# Editing a minibinder against a Pseudomonas tail fiber assembly protein

## The starting design

The starting design is a 71-residue helical minibinder, and its target is a tail fiber assembly protein from Pseudomonas. All structures here are models, and all binding outcomes are predictions drawn from them, not measurements.

Target: MKFYGNPEQPTAIYSYEADGSADWVIPKSYVLLDEAGYNAIRAIQAAENALTPEQLIAAALADRDNLLATAALRIAPLQDAVDLDEATPEDIANLKLWKQYRIALNRLEQQTAYPTTINWPVAPN

Starting binder: SDDEMTPEDRKNIRALLKKMRRKLFKDPRDMKGMKRLIRRAQKKAKSKAAKRLLKPLMEPFSAAEEWLKSQ

Predicted starting complex, target first:
């Protein structure tokens, strides 16, 4: 396949048979794309797609899942210390803060302005 | 949060993408000019989401510039 761009619709890419069998239907205003031009237009298309509300929500939830994983790693040893009666007062306080953080992460969808605005909870130290 | 795509960042990125499309057809070999537009948008981006979107956008133009120099 060979690929053409349209200056009047710059995000569009049109494909035609590389052997020339479809050349008679190619509008004269279309521009044959080399590899650099094709890749450039594809990159612009990907960026435009990433701006959709659907993709922005998906990216935010992926970020949330990463933060949840971090919280689980921080909570586990603190919970072990409590379970074994070895927790310091600082361990108990930190455990509460990390659990509150994890709860807030799981409740992003309950925020009043979700998904237009997401107020991200701040991780404990 | 600085992770969230703001309305301002979204507007600025849409404007950048429009400029890039126009420039690509007007001057298809000016990769330095294209990269300059992207860098200006990267400096204006306030959210991590906007910076994350803009980072891979530079790569095709850097690769194209390198290829043209090797010709």
């Amino acid at each position: 396949m060979k690929f053409y761009g349209n200056p009047e619709q710059p995000t569009a890419i049109y494909s035609y048979e590389a052997d020339g069998s479809a050349d008679w239907v190619i509008p004269k205003s279309y521009v044959l794309l080399d590899e650099a031009g094709y890749n450039a237009i594809r990159a612009i298309q990907a960026a435009e797609n990433a701006l959709t509300p659907e993709q922005l929500i998906a990216a935010a939830l992926a970020d949330r899942d990463n933060l949840l994983a971090t919280a689980a790693l921080r909570i586990a040893p603190l919970q072990d210390a409590v379970d074994l009666d070895e927790a310091t007062p600082e361990d108990i306080a930190n455990l509460k803060l990390w659990k509150q953080y994890r709860i807030a992460l799981n409740r992003l969808e309950q925020q009043t302005a979700y998904p237009t605005t997401i107020n991200w909870p701040v991780a404990p130290n | 949060s600085d992770d969230e795509m703001t309305p301002e960042d979204r507007k600025n990125i849409r404007a950048l993408l429009k400029k890039m499309r126009r420039k690509l057809f007007k001057d298809p070999r000016d990769m330095k000019g294209m990269k300059r537009l992207i860098r200006r948008a990267q400096k204006k981006a306030k959210s991590k989401a906007a910076k994350r979107l803009l980072k891979p956008l530079m790569e095709p133009f850097s690769a194209a510039e390198e290829w043209l120099k090797s010709q």

Binder helices 1 and 3 lie along an alanine-rich target helix running from about Ala36 to Leu51. Helix 1 contributes Ile13, Leu17, Met20 and Leu24, while its Arg21 forms a salt bridge with target Glu48 and its Phe25 rests on the target loop from Gly5 to Pro10. Helix 3 contributes Leu53, Leu57, Pro60, Phe61 and Ala64. The binder's N-terminal tail reaches target Leu56, Thr117, Ile118 and Trp120.

Each mutant is built on, and compared with, the best design so far, called the incumbent.

## I13F and L57Y

In the presence of I13F and L57Y, predicted binding appears diminished. In the incumbent, binder Ile13 touches target Leu51, and binder Leu57 lies over target Ala43 and Ala47. Both become larger aromatics, and the mutant cannot be placed reliably on the target. Crowding is plausible, but neither edit can be singled out.

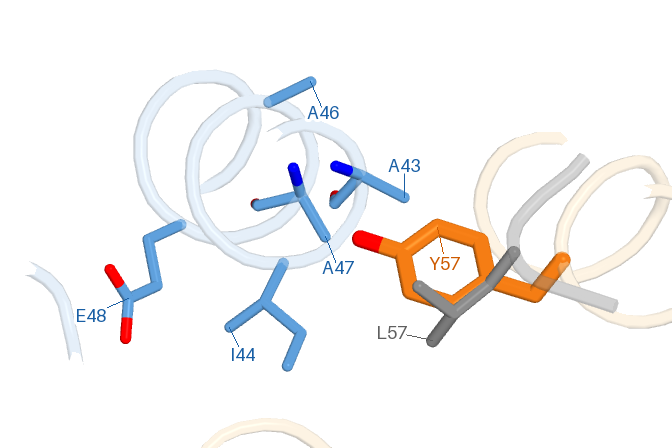
L57Y overlaid on the earlier pose near target Ala43, Ile44 and Ala47, with the old side chain gray, the new one orange and target residues blue. The close-ups each come from a single predicted structure, whose polar contacts are dashed; a bond that most other predictions lack is treated as absent in the text.

## L17N, L24I and L57A

With L17N, L24I and L57A, the binder is expected to bind less tightly. Leu17 normally covers target Ala47 and Glu48, and Leu24 covers target Ala40 and Ile41. The three leucines become polar, beta-branched and small, respectively, and no dependable pose emerges. Together the edits probably remove too much nonpolar contact.

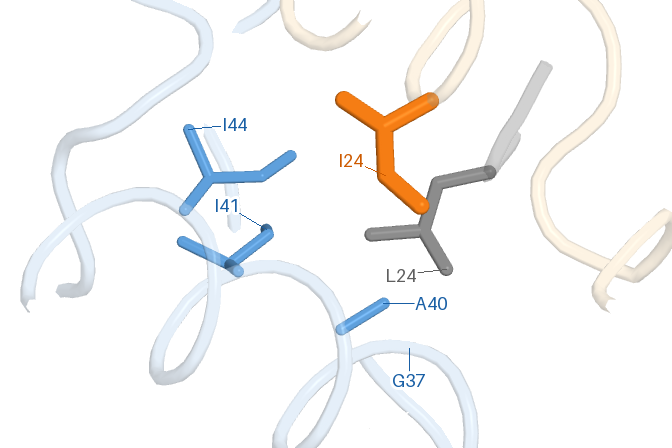
L24I beside target Gly37, Ala40, Ile41 and Ile44.

## L17W

If L17W is engineered into this binder, the target is predicted to find it a looser partner. The model no longer settles on a pose. Binder Leu17 sits directly against target Ala47 and Glu48, where an indole ring may be too bulky to let the helices meet.

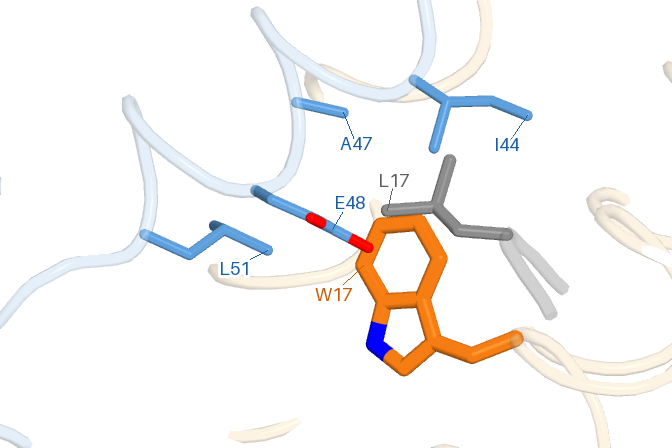
L17W beside target Ile44, Ala47, Glu48 and Leu51.

## I13Y

Introduce I13Y and the result is a large improvement in predicted binding. Where Ile13 touched target Leu51, Tyr13 lies against target Ala47 and hydrogen-bonds to its backbone. A ring tipped with a hydroxyl seems well suited to a helix whose small side chains leave the backbone accessible.

The pose also shifts. Binder Leu24 gains target Pro10 and Ile44, and binder Phe25 gains target Val31, while the tail lets go of target Ile118 and Leu56. This mutant becomes the incumbent.

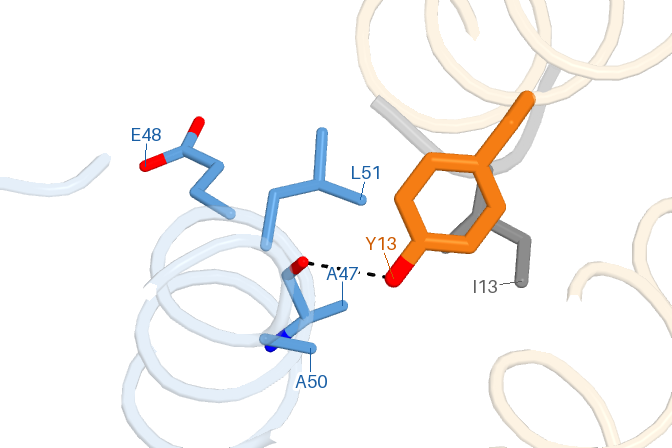
I13Y beside target Ala47, Glu48, Ala50 and Leu51.

## L53I

The L53I mutant is assessed next, and its modelled binding is on par with the incumbent's. Either isomer rests on target Ala50, suggesting that branching matters little at this edge. Binder Arg52 gains a salt bridge with target Asp63 and binder Leu57 loses target Ala43, without net benefit. Leu53 stays.

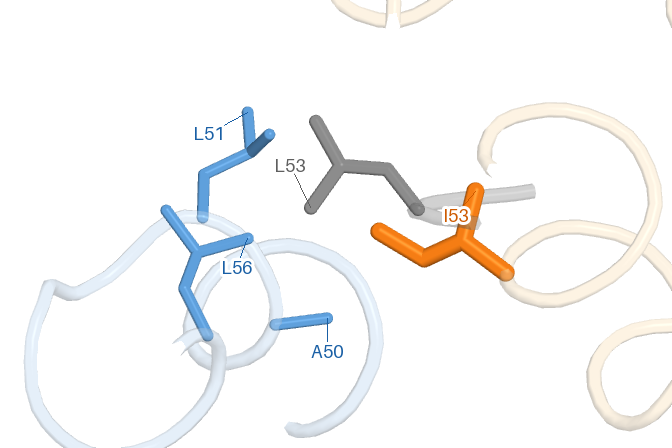
L53I beside target Ala50, Leu51 and Leu56.

## M20W and F25K

Logged against the incumbent, M20W with F25K is predicted to be far worse, and its pose is uncertain. Binder Met20 had touched target Ile44, while binder Phe25 had spanned target Gly5, Asn6, Pro7, Pro10 and Val31. Lysine offers that proline-rich loop a charge in place of a flat ring, and tryptophan may crowd Ile44. Either could be responsible.

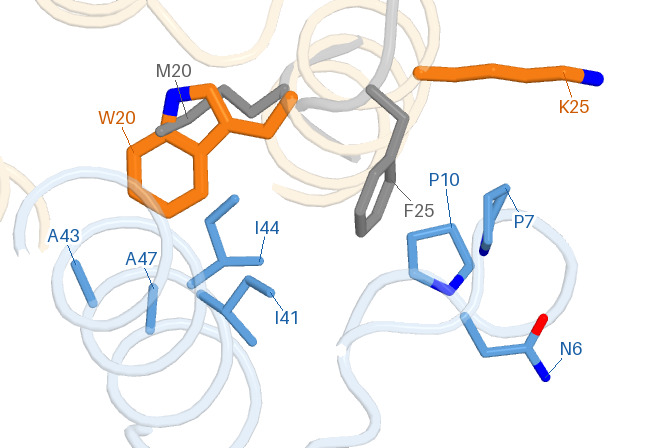
F25K and M20W overlaid on the earlier pose near target Pro7, Pro10, Ile41 and Ile44.

## W67H

In the presence of W67H, computed binding appears sharply diminished. In the incumbent, Trp67 of helix 3 covers target Asp34, Glu35 and Ala36 and hydrogen-bonds to Glu35. His67 keeps no lasting contact, and neighboring Leu68 also loses target Ala36. The smaller, more polar ring apparently cannot hold this end of the interface.

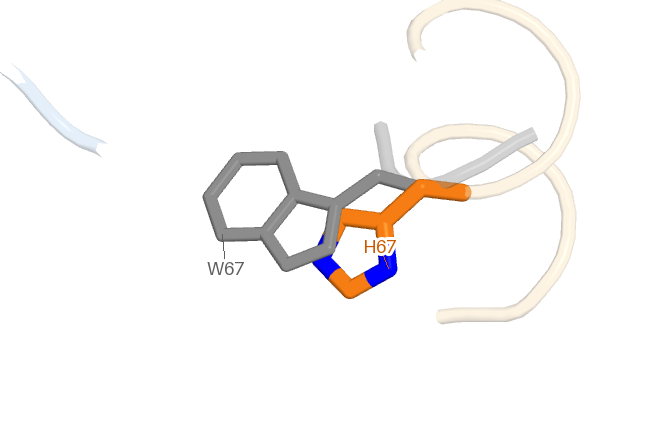
W67H with the old binder overlaid on the new pose and no target residue near enough to draw.

## Y13I and W67E

With Y13I and W67E, the binder is expected to bind less tightly. Ile13 returns to target Leu51 without the backbone hydrogen bond. Glu67 makes no sustained contact, perhaps repelled by target Asp34 and Glu35. The pose shifts, and binder Arg29 loses its salt bridge with Asp34. Earlier single edits suggest that both aromatics are missed.

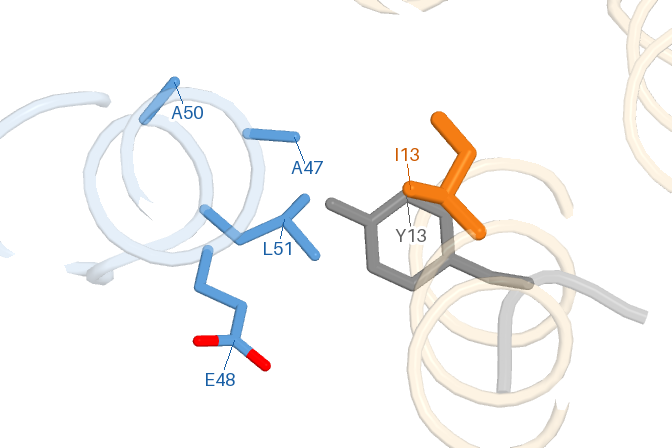
Y13I beside target Ala47, Glu48, Ala50 and Leu51.

## D3H and L17V

If D3H and L17V are engineered in, the target is predicted to find the binder a looser partner. His3 brings the tail onto target Trp120, and Val17 still meets target Ala47 and Glu48. Farther along helix 1, however, Leu24 loses target Pro10 and Ala40, and Phe25 loses target Val31. Those losses may matter, but cannot be assigned to either edit.

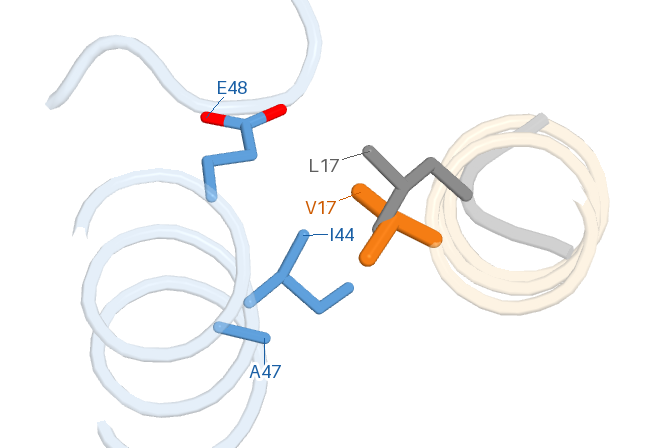
L17V beside target Ile44, Ala47 and Glu48.

## Y13I and R52K

Introduce Y13I with R52K and predicted binding declines steeply, leaving no trustworthy pose. Binder Arg52 has no persistent target contact in the incumbent, and lysine preserves its charge. Losing Tyr13's hydrogen bond to target Ala47 is the likelier cause, although R52K may contribute.

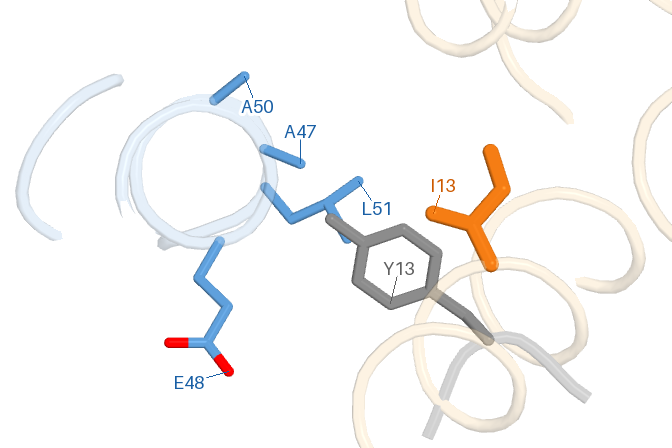
Y13I beside target Ala47, Glu48, Ala50 and Leu51.

## K48F, L57Y and F61R

For the mutant carrying K48F, L57Y and F61R, modelled binding is much weaker than the incumbent's, and the placement is unresolved. Binder Lys48 was not engaging the target, but Leu57 and Phe61 together covered target Ala40, Ala43 and Ala47. Extra bulk and a positive charge plausibly suit that nonpolar stripe poorly, though the effects cannot be separated.

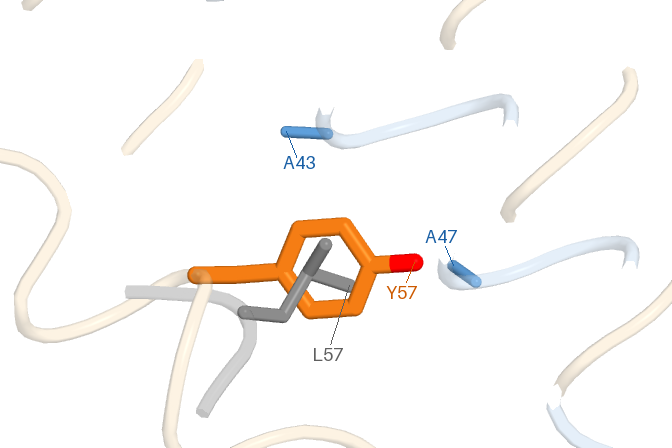
L57Y overlaid on the earlier pose near target Ala43 and Ala47.

## F25W and M31Y

Against the incumbent, F25W with M31Y is predicted to be better. Trp25 keeps phenylalanine's contacts and adds a hydrogen bond to the backbone of target Pro10, as an indole NH allows. In binder helix 2, Tyr31 settles on target Ala36, which Met31 only grazed. Binder Arg21 also gains a hydrogen bond to target Thr11, while binder Leu24 and Leu57 lose some contact. Either edit could explain the gain, and both enter the incumbent.

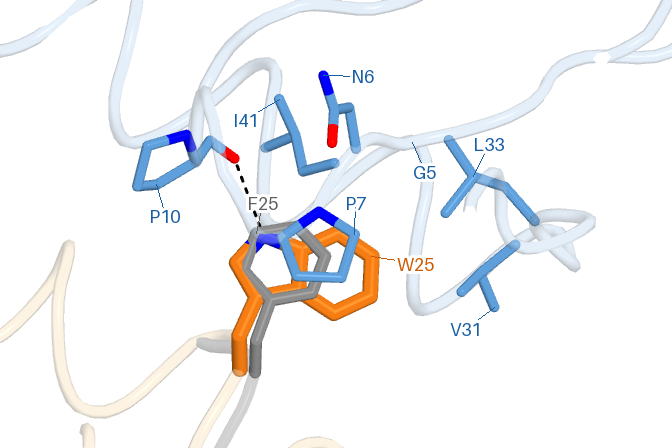
F25W, with the old binder overlaid on the new pose, near target Gly5, Asn6, Pro7, Pro10 and Val31.

## K19E

In the presence of K19E, predicted binding appears unaffected. Neither lysine nor glutamate at this helix 1 position holds on to the target, which probably explains why reversing the charge matters so little. Lys19 stays.

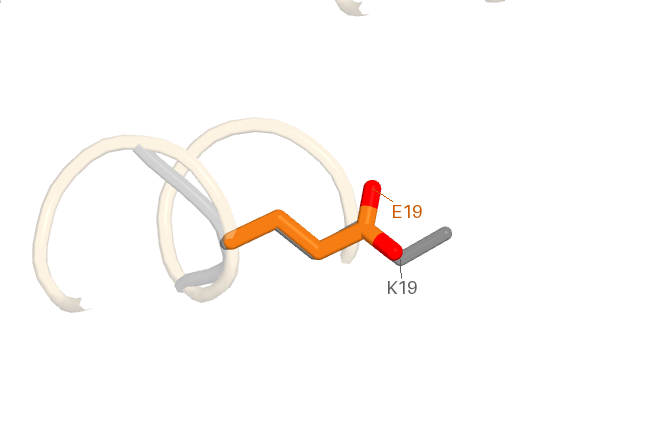
K19E with the old binder overlaid on the new pose and no target residue near enough to draw.

## R22K, P60A and A64L

With R22K, P60A and A64L, the binder is expected to bind more tightly. Ala64 reached only target Ala36, whereas Leu64 also covers target Asn39 and Ala40, seemingly filling room above the small side chains. Ala60 only brushes target Ala43, which Pro60 rested on, but removing a proline may steady helix 3. Position 22 stays clear of the target.

Binder Phe61 moves from target Ala43 to Ile44, binder Leu57 regains Ala43, and binder Tyr31 and Trp67 lose target Ala36 and Asp34, respectively. No edit is isolated, and all three are carried forward.

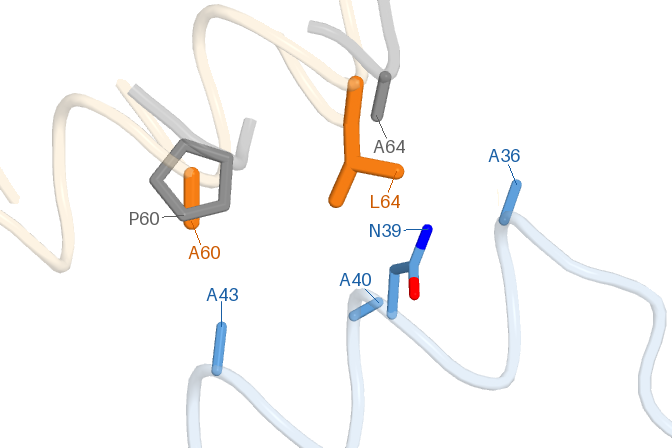
A64L and P60A, with the old binder overlaid on the new pose, near target Ala36, Asn39, Ala40 and Ala43.

## L17V

If L17V alone is engineered into this incumbent, the target is predicted to find it an essentially unchanged partner. Valine touches target Ala47 and Glu48 just as leucine does, so a smaller aliphatic residue seems sufficient here. The earlier decline with D3H may reflect that edit or the different background. Leu17 stays.

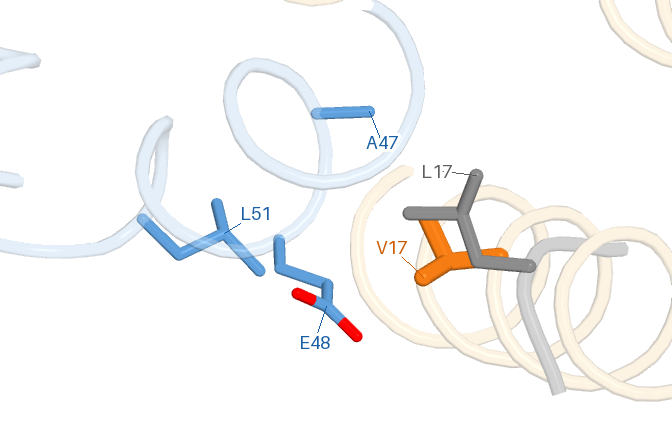
L17V beside target Ala47, Glu48 and Leu51.

## L24F

Introduce L24F and predicted binding declines. Binder Leu24 sits against target Ile41 and Ile44. Phe24 keeps Ile41 but exchanges Ile44 for Gly37 and Ala40, and binder Arg21 loses its hydrogen bond to target Thr11. The rigid ring probably fits the isoleucine pair less well than leucine does.

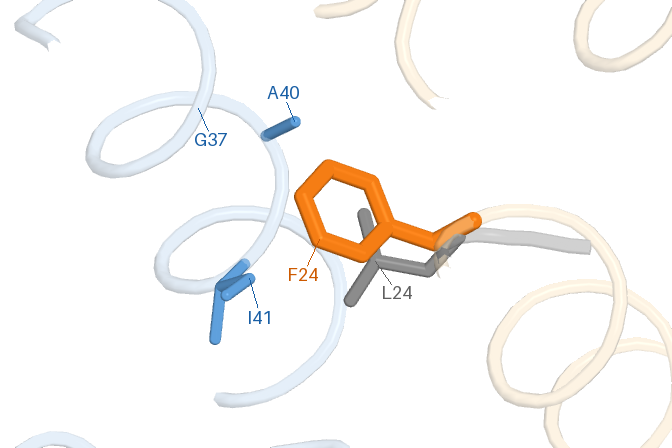
L24F, with the old binder overlaid on the new pose, near target Gly37, Ala40 and Ile41.

## F61M

For the F61M mutant, modelled binding is far weaker than the incumbent's. Binder Phe61 presses on target Ala40 and Ile44, whereas Met61 merely skims Ala40 and Ala43. Binder Leu64 loses target Ala36, and the hydrogen bond from binder Arg21 to target Thr11 disappears. Hydrophobicity alone seems insufficient without the ring's breadth and rigidity.

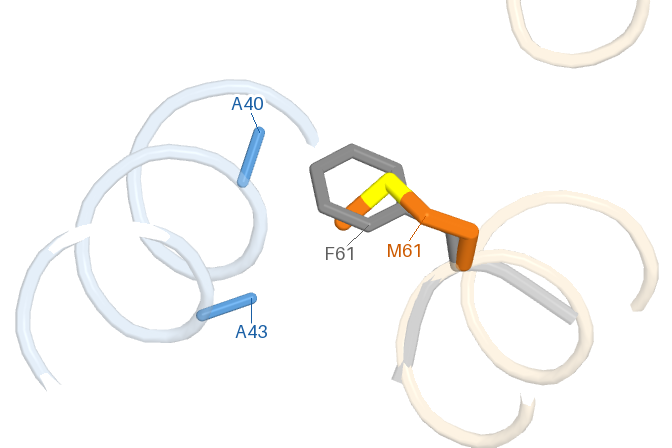
F61M, with the old binder overlaid on the new pose, near target Ala40 and Ala43.

## F61N

Logged against the incumbent, F61N is predicted to be far worse, with no convincing pose. Asparagine is short and polar, and target Ala40 and Ile44 offer its amide no side-chain partner. As with methionine, the missing ring is the likely problem.

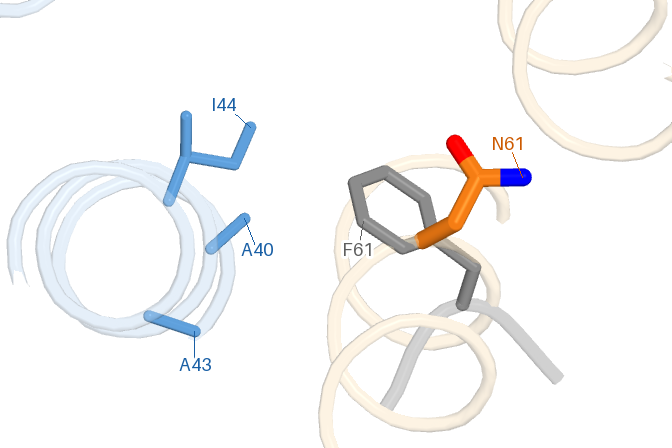
F61N beside target Ala40, Ala43 and Ile44.

## L17P

In the presence of L17P, computed binding appears greatly diminished, and the model finds no reliable placement. Proline lacks the backbone NH that a helix needs. It probably distorts helix 1 just where Leu17 meets target Ala47 and Glu48, between the polar contacts of Tyr13 and Arg21.

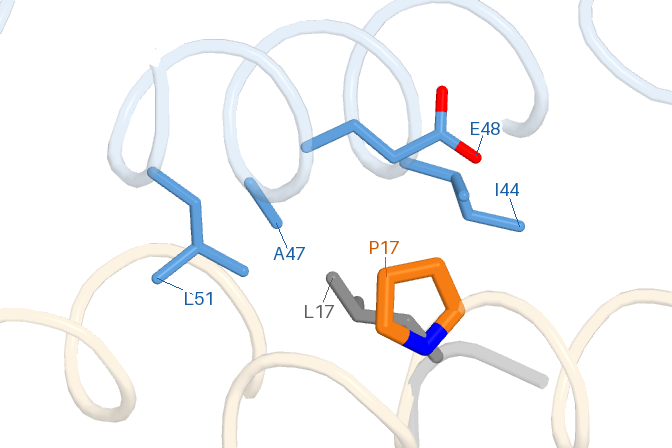
L17P overlaid on the earlier pose near target Ile44, Ala47, Glu48 and Leu51.

## The final design

The best design overall carries I13Y, R22K, F25W, M31Y, P60A and A64L. It is predicted to bind far better than the starting design, and its interface is modelled with confidence.

Final binder: SDDEMTPEDRKNYRALLKKMRKKLWKDPRDYKGMKRLIRRAQKKAKSKAAKRLLKPLMEAFSALEEWLKSQ

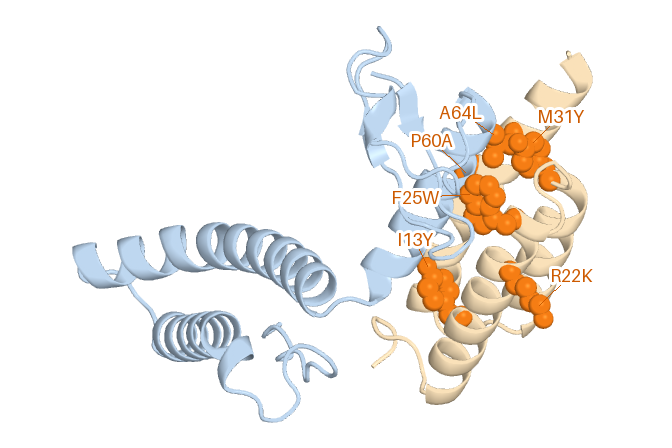
The final complex, with the target pale blue, the binder pale orange and side chains that differ from the start as orange spheres.

## What this target wants

The predictions favor close nonpolar packing along the target helix from Ala36 to Leu51, with aromatics at particular sites. Binder Tyr13, which hydrogen-bonds to the backbone of target Ala47, is the clearest single gain. Phe61 over target Ala40 and Ile44, and Trp67 near target Ala36, are costly to replace. Trp25 on the target's Pro10 loop and Leu64 over target Ala36, Asn39 and Ala40 look useful, though each arrives with other edits.

Between these sites, the models favor moderate nonpolar side chains: leucine or valine at binder position 17, leucine at 24, and leucine or isoleucine at 53. Met20 and Leu57 complete the surface but are never tested alone. In the final model, binder Arg21 and Arg29 pair with target Glu48 and Asp34, respectively.

The predictions argue against tryptophan or proline at binder position 17, phenylalanine at 24, and smaller or more polar replacements at 61 and 67. Reaching the target's Trp120 with the binder's tail brings no evident predicted benefit.